Reshaping a nanobody against a Pirellulaceae phosphoesterase

Picture a patch of protein surface where strands, a loop and a helix lie close together, with aromatic rings set among charged side chains, many of them acidic. This is what our nanobody covers on its target, a phosphoesterase from Pirellulaceae.

Here is the target: MQVGIVSDTHGQSAFAQAAAYVLESFSVEQVLHCGDIGSTGIVEIFSKWPTHYVFGNTDDAREVLREAIEASGGFCYGTMADFELDGRRIGITHGDDAALLTRMIRSHEYALVCSGHTHQKLARQDGPTLVLNPGALFRATQHTVAIVDLQTMQHEIVGV

And the starting nanobody: QVQLQESGGGSVQAGGSLKLSCAASGRLDSRYGMGWFRQAPGQDREFVATIPDKRVRQYADSVKGRFTISRDNAKNTGYLQMNSLKPEDTAVYYCAAGRKGRDPRGEDADYWGQGTQVTVSS

Modelled complex:
Amino acid sequence: MQVGIVSDTHGQSAFAQAAAYVLESFSVEQVLHCGDIGSTGIVEIFSKWPTHYVFGNTDDAREVLREAIEASGGFCYGTMADFELDGRRIGITHGDDAALLTRMIRSHEYALVCSGHTHQKLARQDGPTLVLNPGALFRATQHTVAIVDLQTMQHEIVGV
Amino acid sequence: QVQLQESGGGSVQAGGSLKLSCAASGRLDSRYGMGWFRQAPGQDREFVATIPDKRVRQYADSVKGRFTISRDNAKNTGYLQMNSLKPEDTAVYYCAAGRKGRDPRGEDADYWGQGTQVTVSS
């Protein structure tokens, strides 16, 4: 299964739509959004996929966002996600709680830990865990998304 | 309107296995996930597992690697395969169904079964 990973959209529909086109070109089957969603317009743009959301530190209208996510058929985890997809245990947190992010990474219980918050792309291996920040779709030197093949754990970080 | 009925409970020795079933008698469309909760005597009801989508699963830490949740949408039925059972797994097990966009670990499910007893003896 190919998954698309995005973060820090901050309600910027133009870059989110461009990211959605990139994700389509990679034939992704599901999307992970690492927080700072910003608006229900972002939820609509990613509604063509089963999309997994956490909230970021700038997501203030959480009940409105949760209702939109539920209506789109997406998944709303609050501030921390822990689930299995395609046989891989996936953790997501925005990264504004650095202690939580560190505990998830150091647990070595995840195949993939995704975060955002810093607006800086990152990919590194920490024991069994791929630690990934897809970068941001707002206020970054380059706007990026990530693609992960959950069967192989190969990844790419791609410009938008 | 949906009604949920659990089955497959019973008594086993530690290390044994059971498979629980949850049959939905009403229409349970693609917007609904299914889950399992349990309540031991004198304890609060606790989350066990959820399958909000047939491709997505979540488990409580206490059951990871031992329990497997699945669903058959054609039969409108959910399942919980319980392996390597321990005495601390003794509880009434409840099936639940709720909108799949909600927190699957919460008690906010729309529908609940009446429960089935699982007893694990040492």

Every structure and change in binding here is a computer prediction, not an observation. Numbering runs sequentially along each chain, without an antibody scheme.

At the outset, the binder leans on CDR2. Its Pro52 and Val56 rest against target rings, Arg55 pairs with target Glu29, and Arg57 and Gln58 hydrogen-bond to a strand. We compare each mutant with the incumbent, the best design so far, and carry its swaps forward only if it wins.

We begin with Arg105Asp in CDR3, which is expected to be a much weaker binder. The arginine has no lasting target contact, yet with aspartate the nanobody cannot be placed reliably. Negative charge may be unwelcome near target Asp82.

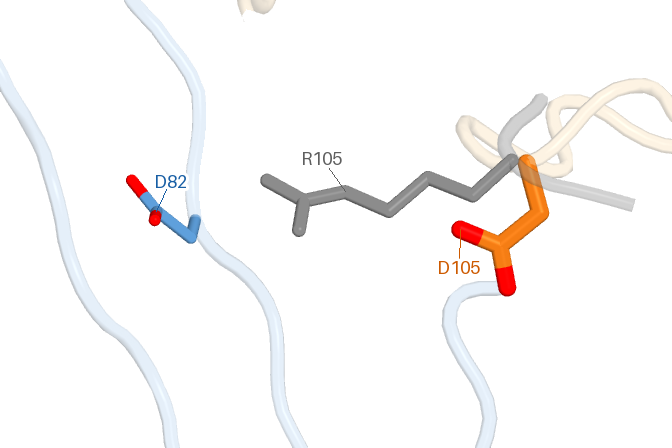
Arg105Asp is overlaid on the earlier pose near target Asp82, with the old side chain gray, the new one orange and the target blue. Here and below, any dashes link polar atoms that lie close in one sampled model; the text follows the consensus of the predictions, so the two can differ.

Combine Arg31Lys, Pro52Leu and Gly101Ser, and we expect a stronger binder. In CDR1, Lys31 forms a salt bridge that arginine did not, to Glu70 on the target helix. Leu52 keeps proline's contact with target Phe75 and reaches Tyr77 too. Where glycine only grazed the target, Ser101 hydrogen-bonds to Glu70 and, through its backbone, to Arg66. Binder Asp61, Arg99 and Arg102 also gain salt bridges to target Arg89, Glu70 and Glu63, respectively. The swaps share the credit, and all enter the incumbent.

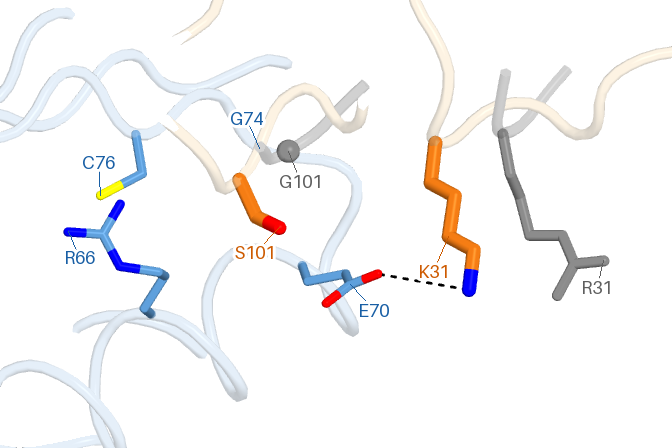
Gly101Ser and Arg31Lys appear with target Arg66, Glu70, Gly74 and Cys76.

Pro104Ala is expected to be a weaker binder. This CDR3 proline lies against target Tyr77; alanine loses that contact, and binder Arg102 loses its bridge to Glu63. Proline's rigid ring plausibly supplies both packing and loop shape.

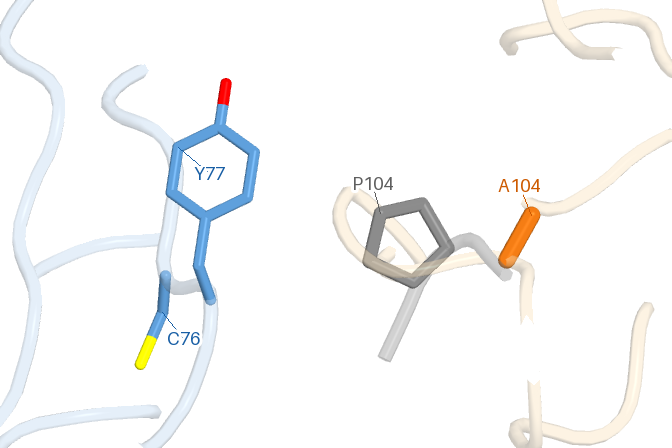
Pro104Ala is shown beside target Cys76 and Tyr77.

With Asp53Ser, Tyr59Trp and Arg102Thr, the expectation is a weaker binder. Position 53 gives up a faint contact with target Phe75, while either ring at 59 just brushes Glu84. Threonine loses arginine's bridge to target Glu63 and its contact with Arg66, probably the larger cost.

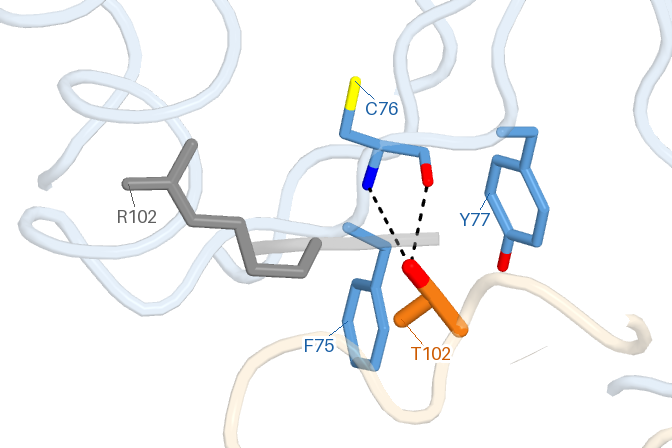
Arg102Thr appears near target Phe75, Cys76 and Tyr77, with the old binder overlaid on the new pose.

The mutant carrying Leu52Tyr, Ser101Arg and Arg102Trp is expected to be a far weaker binder. Tyr52 keeps target Phe75 but loses Tyr77, Arg101 meets Glu70 without serine's hydrogen bonds, and Trp102 lets go of the helix. These bulkier side chains may not fit together.

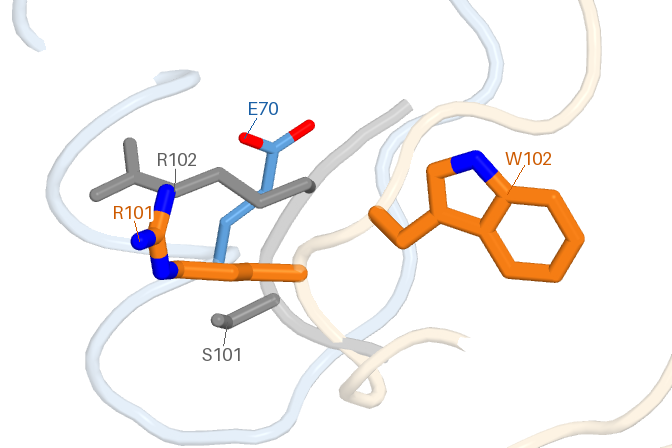
Ser101Arg and Arg102Trp appear near target Glu70, with the old binder overlaid on the new pose.

From Lys100Asn we expect a much weaker binder. The lysine lies against target Phe75 while its backbone hydrogen-bonds to that of Cys76. Asparagine does neither, and binder Arg99 and Arg102 lose their bridges to the helix. Lysine's long hydrocarbon stem may help seat CDR3.

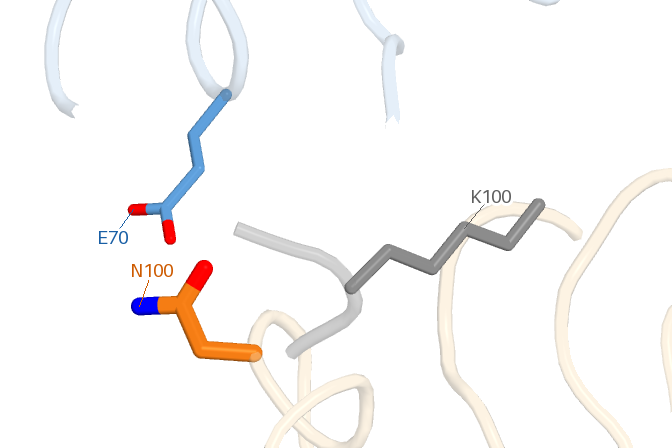
Lys100Asn is shown with target Glu70, the old binder overlaid on the new pose.

Gln58Lys, in CDR2, is expected to be a far weaker binder. Glutamine hydrogen-bonds to the backbone of target Asp82 and rests on Phe83; with lysine, no dependable binding arrangement emerges. A neutral amide seems better suited here than a charge.

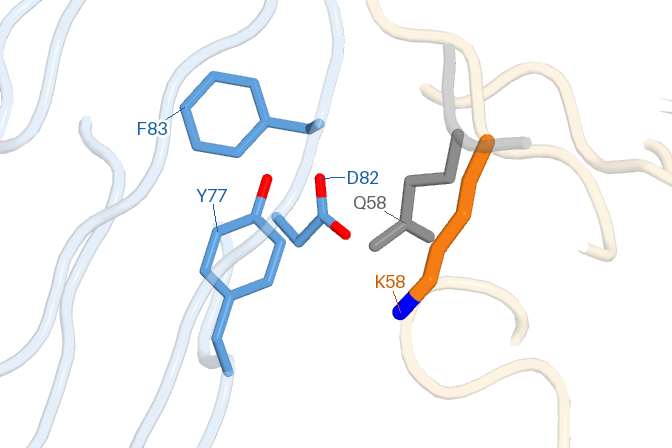
Gln58Lys appears among target Tyr77, Asp82 and Phe83.

Pair Tyr59Lys with Arg102Ile, and a much weaker binder is expected. Tyrosine only skims target Glu84, whereas arginine bridges to Glu63. Losing that bridge may matter, but the mutant's placement is too uncertain to tell.

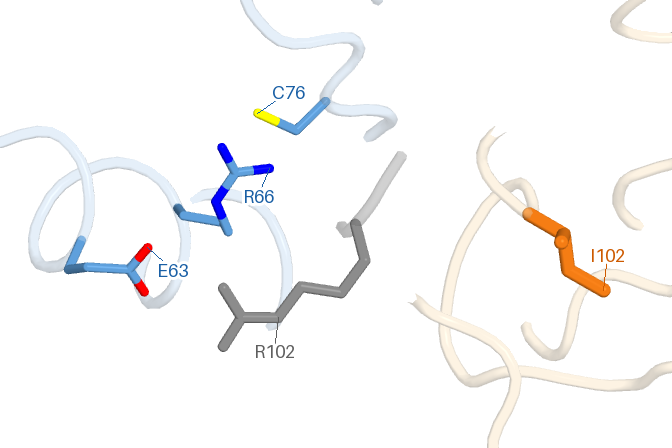
Arg102Ile is overlaid on the earlier pose beside target Glu63, Arg66 and Cys76.

Asp53Gly with Arg57Gly is expected to be a far weaker binder. Asp53 hardly meets target Phe75, and Arg57 bonds backbone to backbone with Glu84. Glycine could make that bond in principle, yet the mutant has no clear docking position. Perhaps CDR2 becomes too flexible.

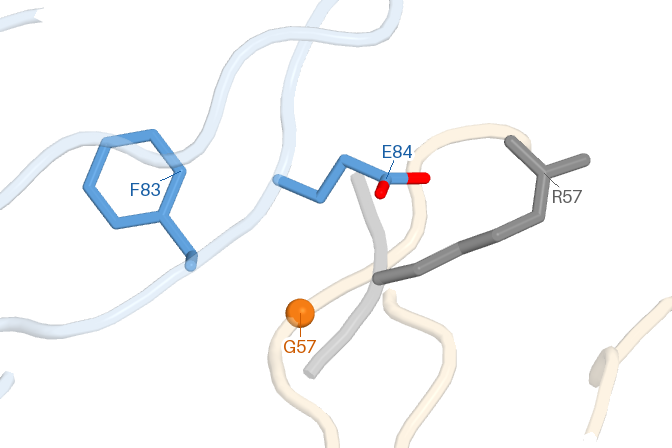
Arg57Gly is overlaid on the earlier pose beside target Phe83 and Glu84.

For Val56Lys with Lys100Leu, we expect a much weaker binder. Valine nestles against target His52 and Phe83, where a charge could be costly to bury, and leucine replaces the lysine lying on Phe75. Without a trustworthy complex or the single swaps, we cannot divide the blame.

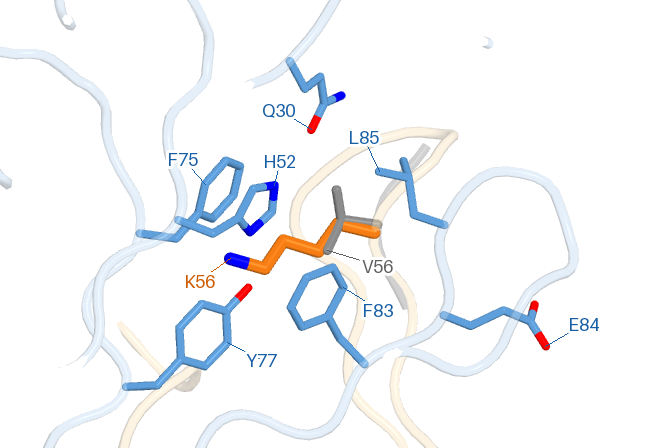
Val56Lys is overlaid on the earlier pose among target residues including His52, Phe75 and Phe83.

Lys54Glu, in CDR2, is expected to be a much stronger binder, and becomes the incumbent. Neither side chain holds a target contact, so contacts do not explain the gain. Glutamate might temper the positive charge of binder Arg55 and Arg57, but that is conjecture.

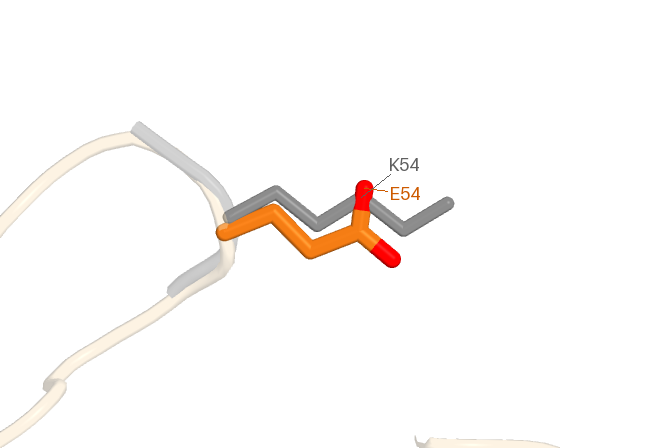
Lys54Glu is shown with no target residue close enough to draw.

Together, Arg55Lys, Gln58Arg and Arg99Leu are expected to give a far weaker binder. Lys55 preserves the contacts with target Met1 and Glu29, and Arg58 those with Asp82 and Phe83. Leu99, however, loses the salt bridge to target Glu70. Binder Ser101 also loses its bond to Glu70, and Arg105 the bridge it now makes to Asp82. That suggests trouble in CDR3, though a charge at 58 may contribute.

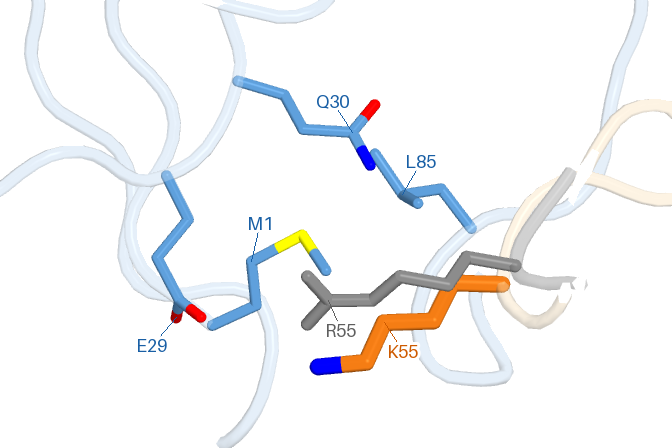
Arg55Lys appears with target Met1, Glu29, Gln30 and Leu85.

Now take Lys31Asn, Val56Trp and Ser101Tyr: we expect a much weaker binder. The lysine and serine that engage target Glu70 are gone, and tryptophan may crowd valine's niche among target His52, Phe75 and Phe83. The resulting complex is too uncertain to read contacts from.

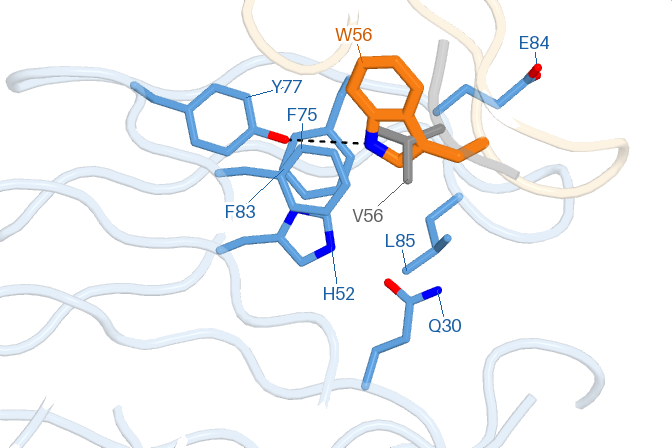
Val56Trp is shown among target residues including His52, Phe75 and Phe83.

Gly98Ile with Glu107Gly is expected to be a stronger binder, so both swaps join the incumbent. Neither CDR3 position makes a persistent target contact, before or after. Elsewhere, binder Asp103 gains a salt bridge to target Arg66, Arg102 settles against that same arginine, and Tyr59 against target Glu84, although Lys31 loses its bridge to Glu70. The pair may act by reshaping the loop.

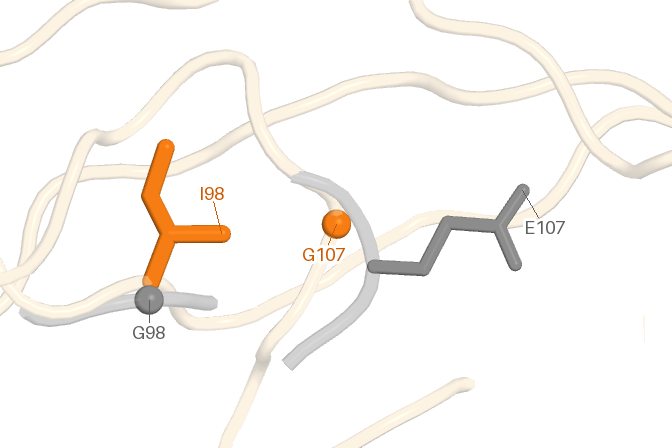
Gly98Ile and Glu107Gly are shown with no target residue close enough to draw.

With Arg102Leu alone, a weaker binder is expected. Leucine still touches target Arg66 and removes the like charge beside it, but cannot bridge to Glu63. Binder Asp103 also loses its links to target Arg66, Cys76 and Gly78. Arginine's salt bridge apparently outweighs the repulsion, consistent with the other replacements here.

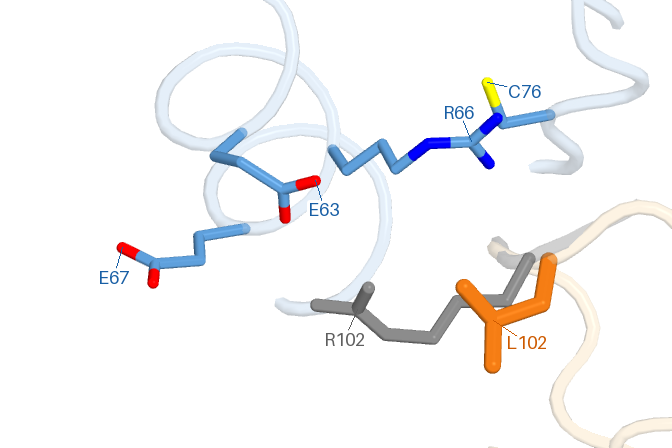
Arg102Leu appears with target Glu63, Arg66, Glu67 and Cys76.

Ser101Tyr with Arg105Ser is expected to be a far weaker binder. Tyrosine lies against target Arg66 and Glu70 without serine's hydrogen bonds, and Ser105 loses the bridge to Asp82. Binder Lys100 and Arg102 lose their bonds to target Cys76 and Glu63, suggesting that the disturbance spreads along CDR3.

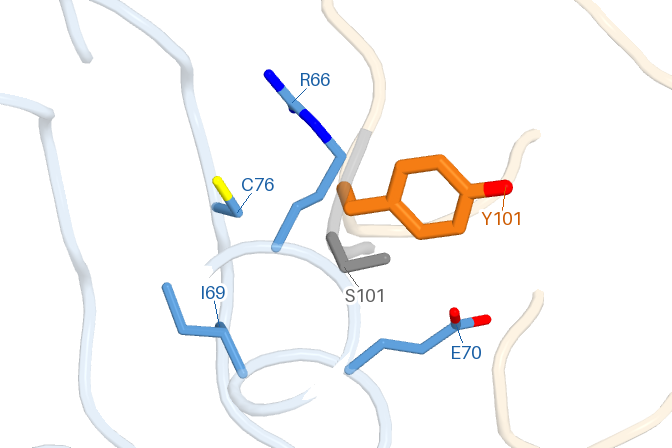
Ser101Tyr is shown beside target Arg66, Ile69, Glu70 and Cys76.

Ser101Gly restores the starting residue, and we expect a much weaker binder. Serine's hydrogen bonds give way to glancing contacts, and binder Arg102 parts from target Glu63 and Arg66. This swap isolates serine's contribution: its small, polar side chain probably pins the loop to the helix.

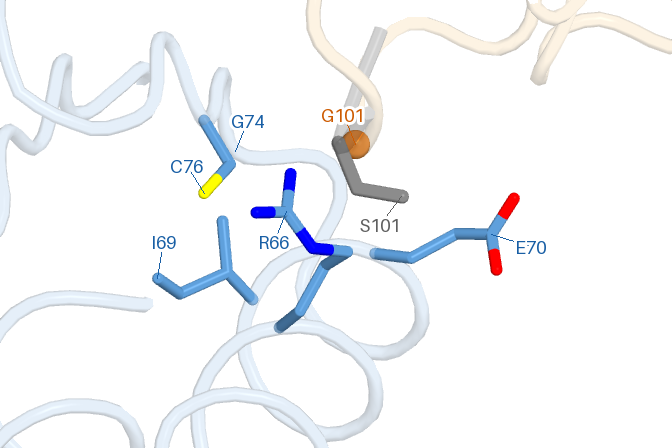
Ser101Gly appears with target residues including Arg66, Glu70 and Cys76.

The best design overall therefore carries Arg31Lys, Pro52Leu, Lys54Glu, Gly98Ile, Gly101Ser and Glu107Gly. It is expected to be a much stronger binder than the start, and its interface is predicted with confidence.

Its sequence is: QVQLQESGGGSVQAGGSLKLSCAASGRLDSKYGMGWFRQAPGQDREFVATILDERVRQYADSVKGRFTISRDNAKNTGYLQMNSLKPEDTAVYYCAAIRKSRDPRGGDADYWGQGTQVTVSS

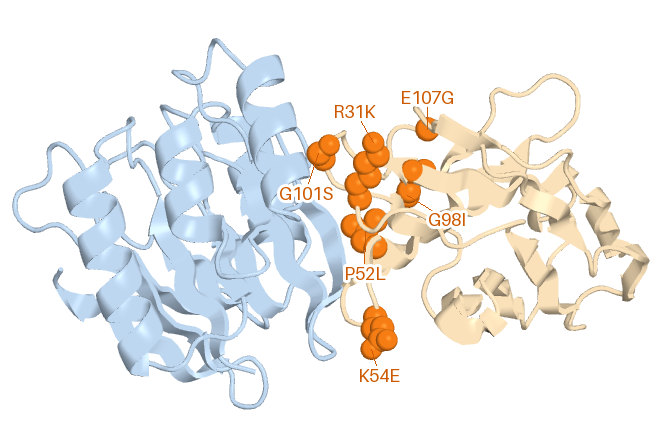
The final complex shows the target in pale blue, the binder in pale orange and the changed side chains as orange spheres.

So what does this target want? In CDR2, the predictions favor moderate-sized hydrophobic side chains, Leu52 and Val56, against the target's rings. They favor a positive residue at 55 facing target Glu29, with the Arg57 backbone and neutral Gln58 bonding along the strand.

In CDR3, they favor Lys100 and Pro104 against target Phe75 and Tyr77, and the small hydrogen-bonding Ser101 beside Glu70. Around these sit matched charges: binder Arg99, Arg102, Asp103 and Arg105 opposite target Glu70, Glu63, Arg66 and Asp82, respectively. Away from the contacts, they prefer Glu54 and the pairing of Ile98 with Gly107.

The predictions argue against lysine at 58, shortening Lys100, trimming Ser101 or Pro104, and removing the CDR3 arginines. Judging only from combined swaps, they also discourage bulk at 52, 56 or 101 and extra glycines in CDR2.